Designing a minibinder against a peptidylprolyl isomerase

This site on a peptidylprolyl isomerase poses a mixed chemical problem. Aliphatic and aromatic side chains lie among charged residues and glycine-containing loops, so a binder has to cover a greasy surface while finding partners for the polar groups around it. The binder here is a helical protein of 70 residues. All the structures and binding outcomes below come from computation, and none has been measured.

Target sequence: MTVPELEGLQIEVTGEGSGPETKRGDTIKVHYKGTLTNGKKFDSSYDRNEPLGFTVGSGQVIKGWDEGLLGMKVGEKRKLTIQPHLAYGNRAVGGVIPANSTLIFETELVKIN

Starting binder: QEKLSKNSYATMAFMNIASGKMGVDIDDEEEVVEAFKRFVKKKVELGYVDEEEEEEFVEHFKKFIKKFLQ

Predicted complex (target, then binder):
Amino acid sequence: MTVPELEGLQIEVTGEGSGPETKRGDTIKVHYKGTLTNGKKFDSSYDRNEPLGFTVGSGQVIKGWDEGLLGMKVGEKRKLTIQPHLAYGNRAVGGVIPANSTLIFETELVKIN
Amino acid sequence: QEKLSKNSYATMAFMNIASGKMGVDIDDEEEVVEAFKRFVKKKVELGYVDEEEEEEFVEHFKKFIKKFLQ
Repeated sequence: MTVPELEGLQIEVTGEGSGPETKRGDTIKVHYKGTLTNGKKFDSSYDRNEPLGFTVGSGQVIKGWDEGLLGMKVGEKRKLTIQPHLAYGNRAVGGVIPANSTLIFETELVKIN
Repeated sequence: QEKLSKNSYATMAFMNIASGKMGVDIDDEEEVVEAFKRFVKKKVELGYVDEEEEEEFVEHFKKFIKKFLQ
């Protein structure tokens, strides 16, 4: 496995993909479902029927995503468990995400542009 | 950088605001909306969002954030 290890980020490959791997600066499209450790969903791209597009490794998303979605192939699925310092830290997000939350994202890479 | 959808820019801006990168309180809806206006204005200046669509992106963001803040 060539995915970088980063303190506070656990990466589990839950489905295989094929083709080239994502690298910093790629624009990619990702489906995701985000839950708290108690299983409550706080967001999902599936609810919008549209994968999220962004440039990976560029600070456009939380740090756990910028690191956890590198080296990923189209069709690959990953479960990311992200400690707060790589997500929202000691900041609550309304009544949805408490301060100091560990976030779990089930992700699928849809496209590399 | 490619042209991205209203959902993608809304999510991107929201993550930056919520993580503290834009210097506004995520619990202050008016400040959050103003931060998004600055975010999208920059995208217009860089050519990633058409000026004619700027208000549509802002109105979309207002609806987008309600499930998190209200």

The binder's first helix supplies most of the starting interface, with further contacts from nearby loops and the third helix. Each variant is made from the working design, meaning the best so far, and compared with it. Substitutions always refer to the binder.

N7D changes a first-helix asparagine that rests against the target's R48 and E50 and hydrogen-bonds to E50. With N7D installed, the design is predicted to be an inferior binder. The aspartate forms a salt bridge with R48 but also brings its negative charge close to E50. That repulsion and the lost hydrogen bond probably outweigh the new pairing.

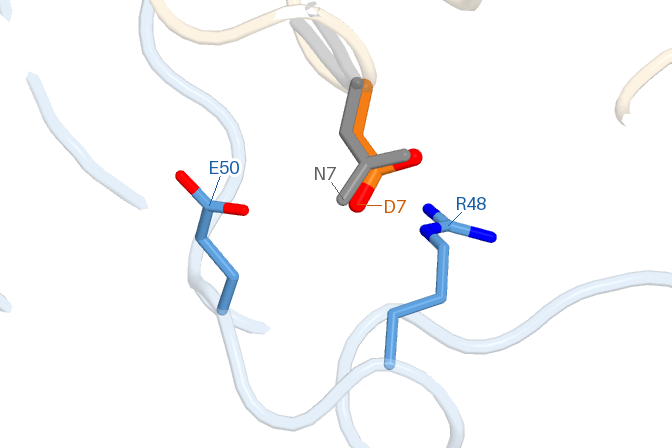
N7D beside target R48 and E50, with the old side chain gray, the new one orange and target residues blue. In every panel, a dashed line is a polar contact in that particular model; only those that persist from model to model count as bonds in the text.

M15H+S19L alters two first-helix residues. M15 lies against the target's V61 and I62, while S19 touches Y88 and hydrogen-bonds through its backbone to R91. The pair appears detrimental to predicted binding. H15 keeps both neighbors and bonds to the V61 backbone, but L19 loses the R91 bond and binder N16 loses its bond to target Q60. Those losses, or a polar ring in a greasy spot, could be responsible.

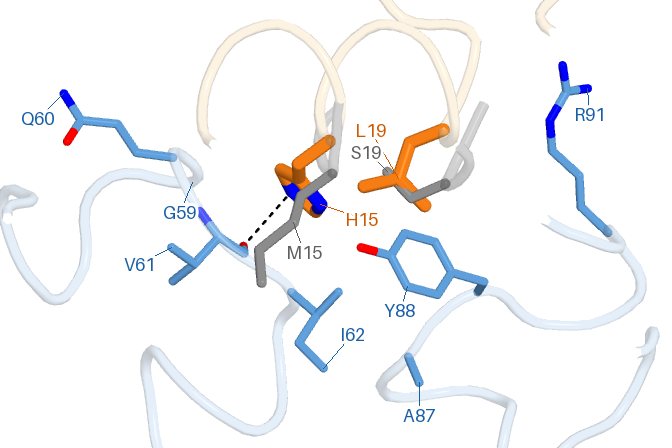
M15H+S19L with target Q60, V61, I62, Y88 and R91.

Q1S+K67M replaces the N-terminal glutamine, which grazes target T55, and a third-helix lysine that forms a salt bridge with target D43 near R48. Given both, the binder is expected to bind about the same, and they are not kept. S1 has no steady contact, and M67 only brushes target R48 and V96. Relief from repulsion by R48 may offset the lost bridge.

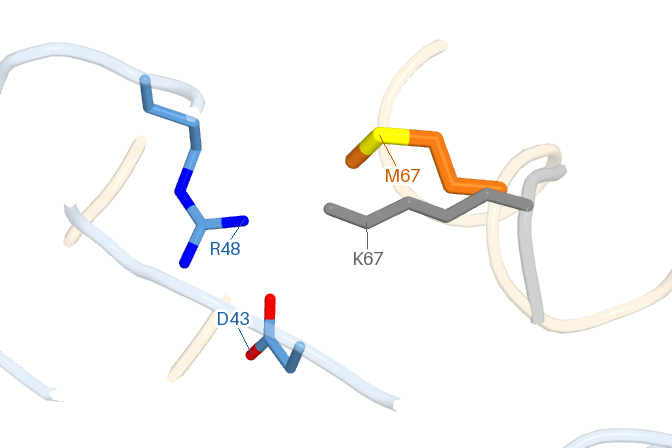
K67M with target D43 and R48.

G20E+D27Q changes two loop residues beyond the first helix, G20 lightly touching target R91 and D27 skimming target A92 and G94. For modelled binding, the pair is strongly detrimental. The binder can no longer be placed reliably on the target, so there are no contacts to explain why. The loop may need glycine's backbone freedom, though neither substitution is tested alone.

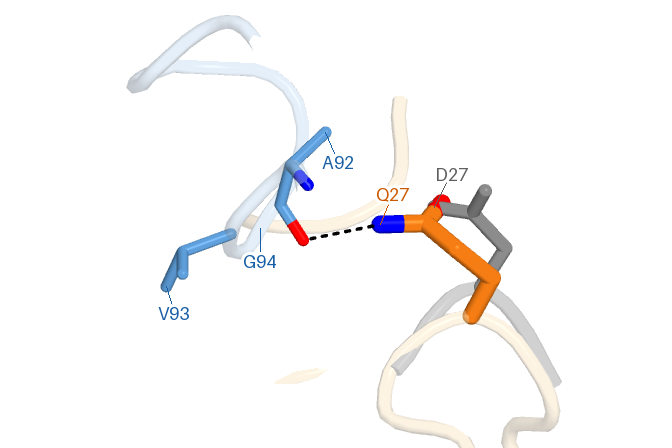
D27Q with target A92, V93 and G94.

L4Y enlarges a leucine in the N-terminal loop that sits against target G53. With the tyrosine installed, the design is predicted to be a superior binder, and it becomes the working design. Y4 spreads over target T27, G53 and F54 and hydrogen-bonds to both the backbone and side chain of T55, while binder F68 gains contact with target V93. A flat ring with a polar tip plausibly suits this strand, where glycine leaves room.

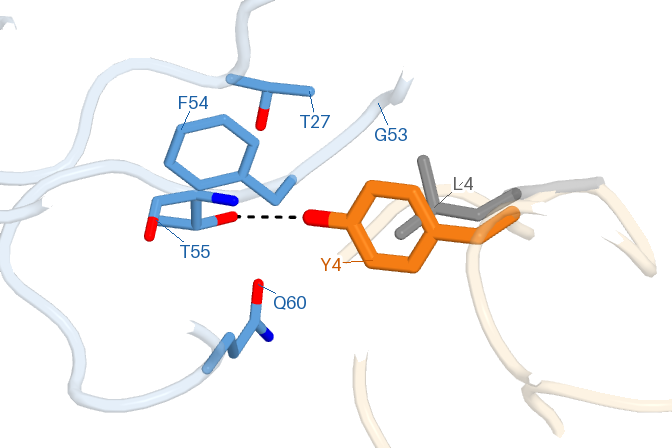
L4Y with target T27, G53, F54 and T55.

S8T adds a methyl group to a first-helix serine that touches target G53 and hydrogen-bonds to its backbone. In the prediction, S8T appears highly detrimental to binding. T8 contacts target L52 and G53 without making that bond, and binder Y4 loses its bond to the T55 backbone. Branching so near the main chain may disturb a close fit between helix and strand.

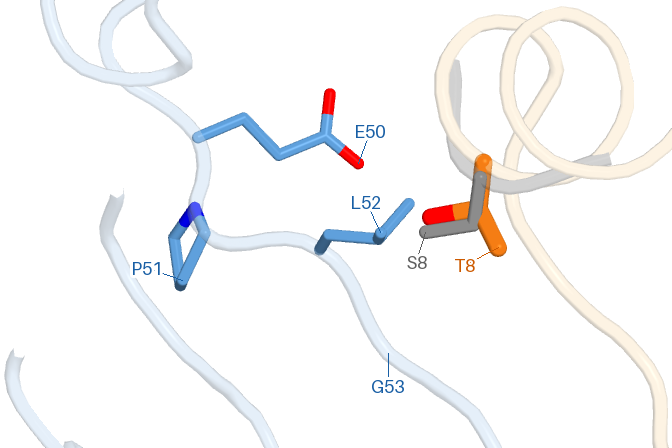
S8T with target E50, L52 and G53.

S5N+M15I replaces the loop serine that hydrogen-bonds to target E50 and the methionine lying on target V61 and I62. If the binder is given this pair, it is expected to bind far worse. No dependable bound arrangement emerges. A branched isoleucine might fit poorly where methionine threads in, but S5N could equally be the cause.

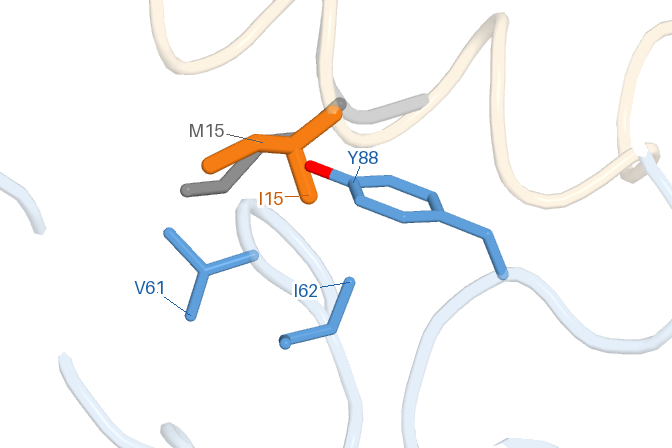
M15I with target V61, I62 and Y88.

Q1R+M15V shortens the same methionine and changes Q1, which now grazes target Q60. For predicted binding, the combination is detrimental. R1 finds no lasting partner, V15 reaches target V61 but not I62, and binder N16 loses its bond to Q60. Reduced reach at position 15 is a likely cause, although it is not isolated.

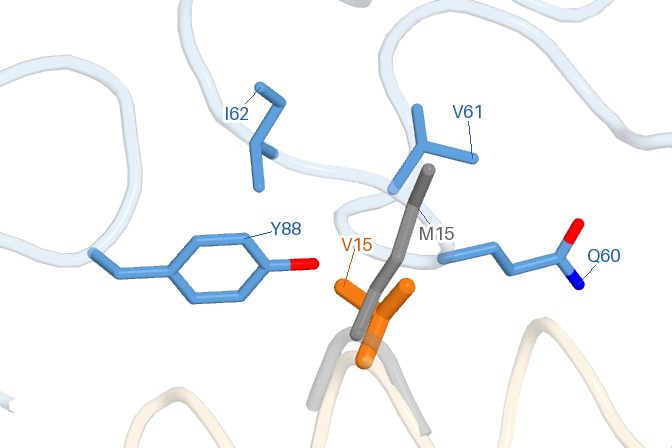
M15V with target Q60, V61 and I62.

G20N+K67R replaces the loop glycine near target R91 and the lysine paired with target D43. With both installed, the design is computed to be a far inferior binder. Its position on the target is too uncertain for contacts to be read. The resemblance to G20E+D27Q casts suspicion on losing the glycine, without clearing the arginine.

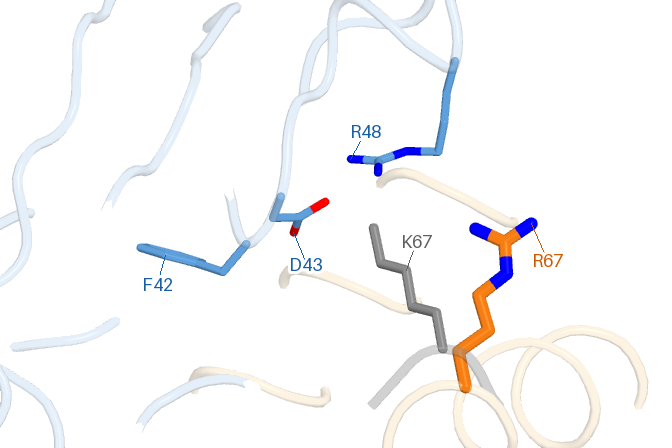
K67R with target F42, D43 and R48.

Q1Y+K67H puts rings in place of the glutamine near target Q60 and the lysine bridging to target D43. The pair appears detrimental to modelled binding. Y1 makes no stable contact, H67 merely skims target V96, and binder F68 leaves target V93. Since Q1S+K67M gives up the salt bridge without evident cost, the contacts do not readily explain this result.

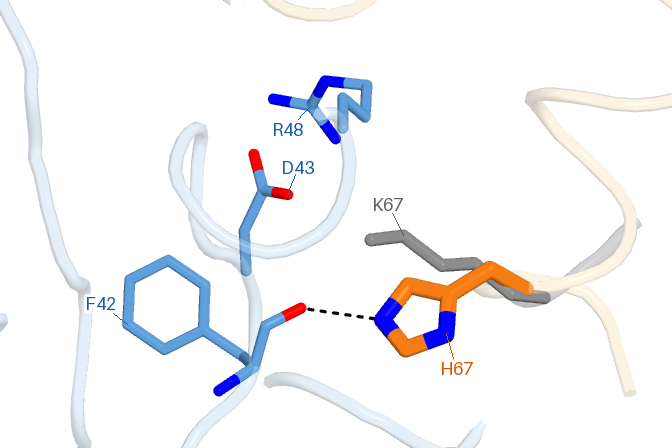
K67H with target F42, D43 and R48.

Y4M+M12N exchanges the tyrosine bonded to target T55 and a first-helix methionine resting on target F54 and Q60. Given these substitutions, the binder is predicted to bind worse. M4 still covers G53 and F54 but cannot keep the T55 bonds. N12 holds on to Q60 and bonds to the G53 backbone, yet leaves F54. New hydrogen bonds from binder N16 and K21 apparently fail to make up for the combined losses.

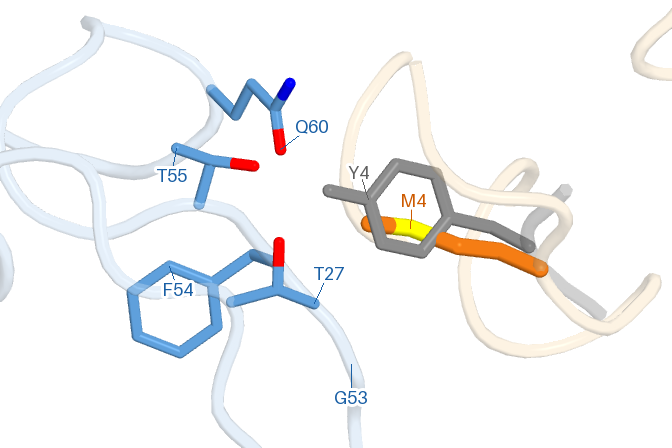
Y4M with target T27, G53, F54 and T55.

K67L changes only the lysine that lies by the target's D43 and R48. For computed binding, K67L is about neutral, and the working design keeps its lysine. L67 has just glancing contact with target R48 and V96, and binder F68 again leaves V93. The salt bridge seems to bring little net benefit, perhaps because of the positive charge next to it.

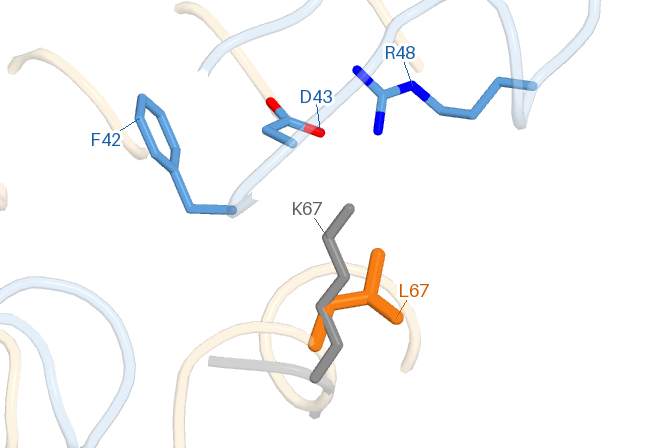
K67L with target F42, D43 and R48.

S8D+D27N changes two residues that hydrogen-bond to the target's backbone in the working design, S8 to G53 and D27 to G94. With the pair installed, the design is predicted to be a superior binder, and both substitutions are carried forward. D8 retains a G53 bond and adds contact with target L52, despite the nearby negative charge of E50. N27 bonds to the backbones of both A92 and G94, plausibly because its amide can donate hydrogen bonds. Binder N16 gains a bond to target G59, while Y4 loses the one to the T55 backbone. Neither substitution can be credited alone.

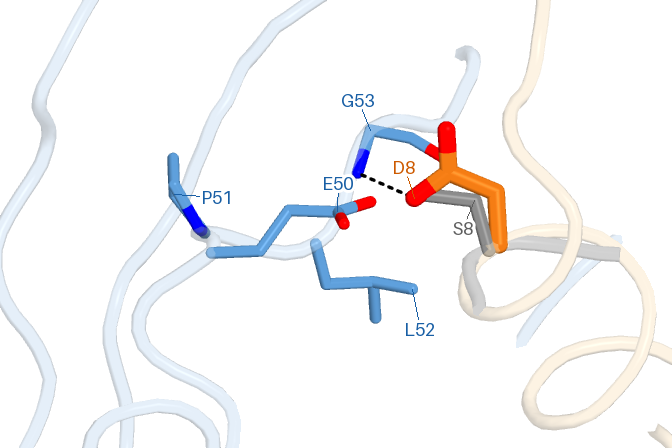
S8D with target E50, L52 and G53.

M12L puts a branched side chain in place of the methionine on target F54 and Q60. M12L appears detrimental to predicted binding. L12 keeps both contacts and adds target L52, and Y4 regains its T55 backbone bond. Farther along the helix, however, binder F14, M15 and N16 lose their contacts with target Y88, I62 and G59, respectively. The less flexible leucine may shift how the helix sits.

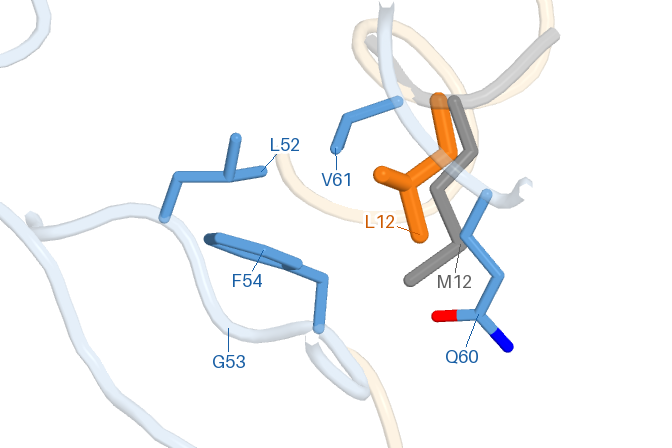
M12L with target L52, F54 and Q60.

I26S replaces a loop isoleucine that leans on target V93. If the binder is given I26S, it is expected to bind worse. S26 only brushes target R91 and A92, while binder F14 loses target Y88 and M15 loses target W65. The isoleucine's nonpolar bulk probably both covers V93 and helps seat the first helix.

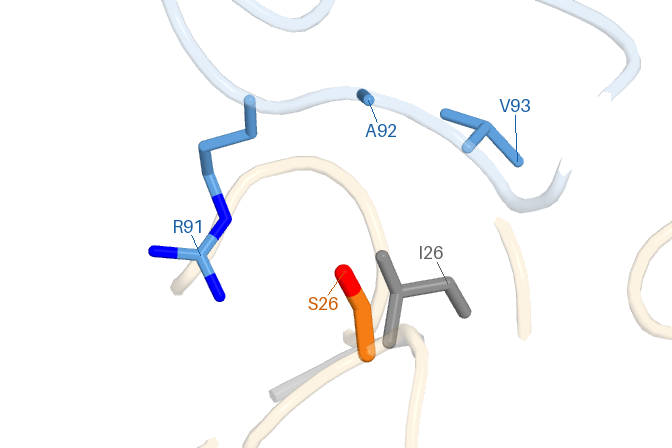
I26S with target R91, A92 and V93.

Y4L restores the original leucine in place of the tyrosine, which now lies over target G53 and F54 and hydrogen-bonds to T55 and Q60. For modelled binding, Y4L is detrimental. L4 contacts only G53, binder E2 loses target T27, and N16 loses its G59 bond. This agrees with L4Y and suggests that the tyrosine's broad, partly polar contact still matters.

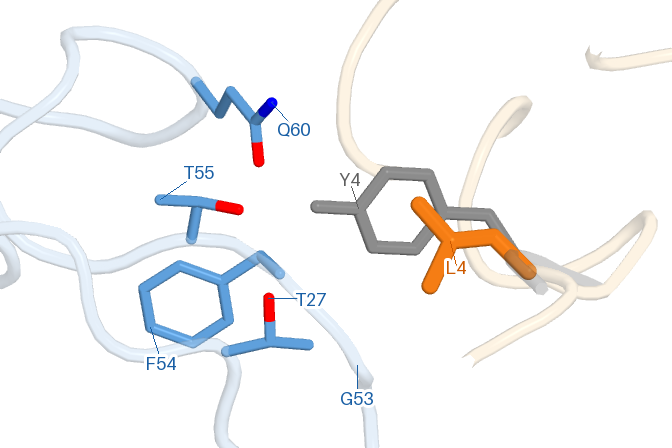
Y4L with target G53, F54, T55 and Q60.

The best design overall carries L4Y+S8D+D27N. It is predicted to bind far better than the starting binder, and its interface is modelled with confidence.

Final binder: QEKYSKNDYATMAFMNIASGKMGVDINDEEEVVEAFKRFVKKKVELGYVDEEEEEEFVEHFKKFIKKFLQ

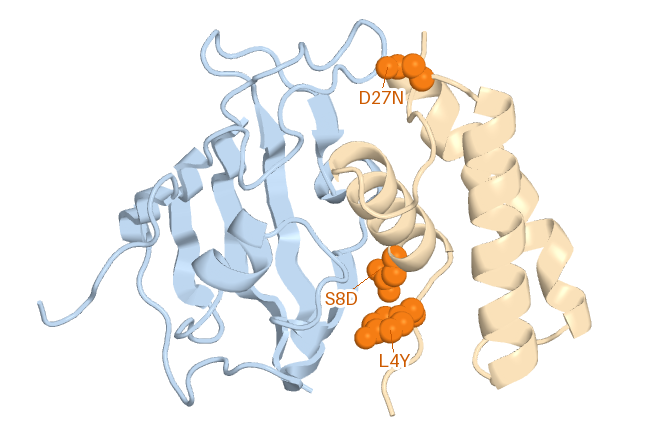
The final complex, with the target pale blue, the binder pale orange and the side chains of L4Y+S8D+D27N as orange spheres.

The predictions favor a binder whose first helix lays nonpolar side chains across the target's L52, F54, V61, I62 and Y88. Flexible methionine is preferred to leucine at binder position 12 and seems preferred at 15 too, although M15 is only ever changed alongside another residue. Position 26 favors hydrophobic bulk against target V93. Around this core, the predictions favor hydrogen bonding: tyrosine at 4 reaching target T55, serine or aspartate at 8 engaging the G53 backbone and, at least together with D8, asparagine at 27 engaging the A92 and G94 backbones.

The predictions argue against aspartate at binder position 7, threonine at 8 and, more tentatively, replacing the glycine at 20. Position 67 can give up its salt bridge for leucine or methionine with little change. On this target, a new contact is best judged together with the charges beside it and the contacts it displaces elsewhere.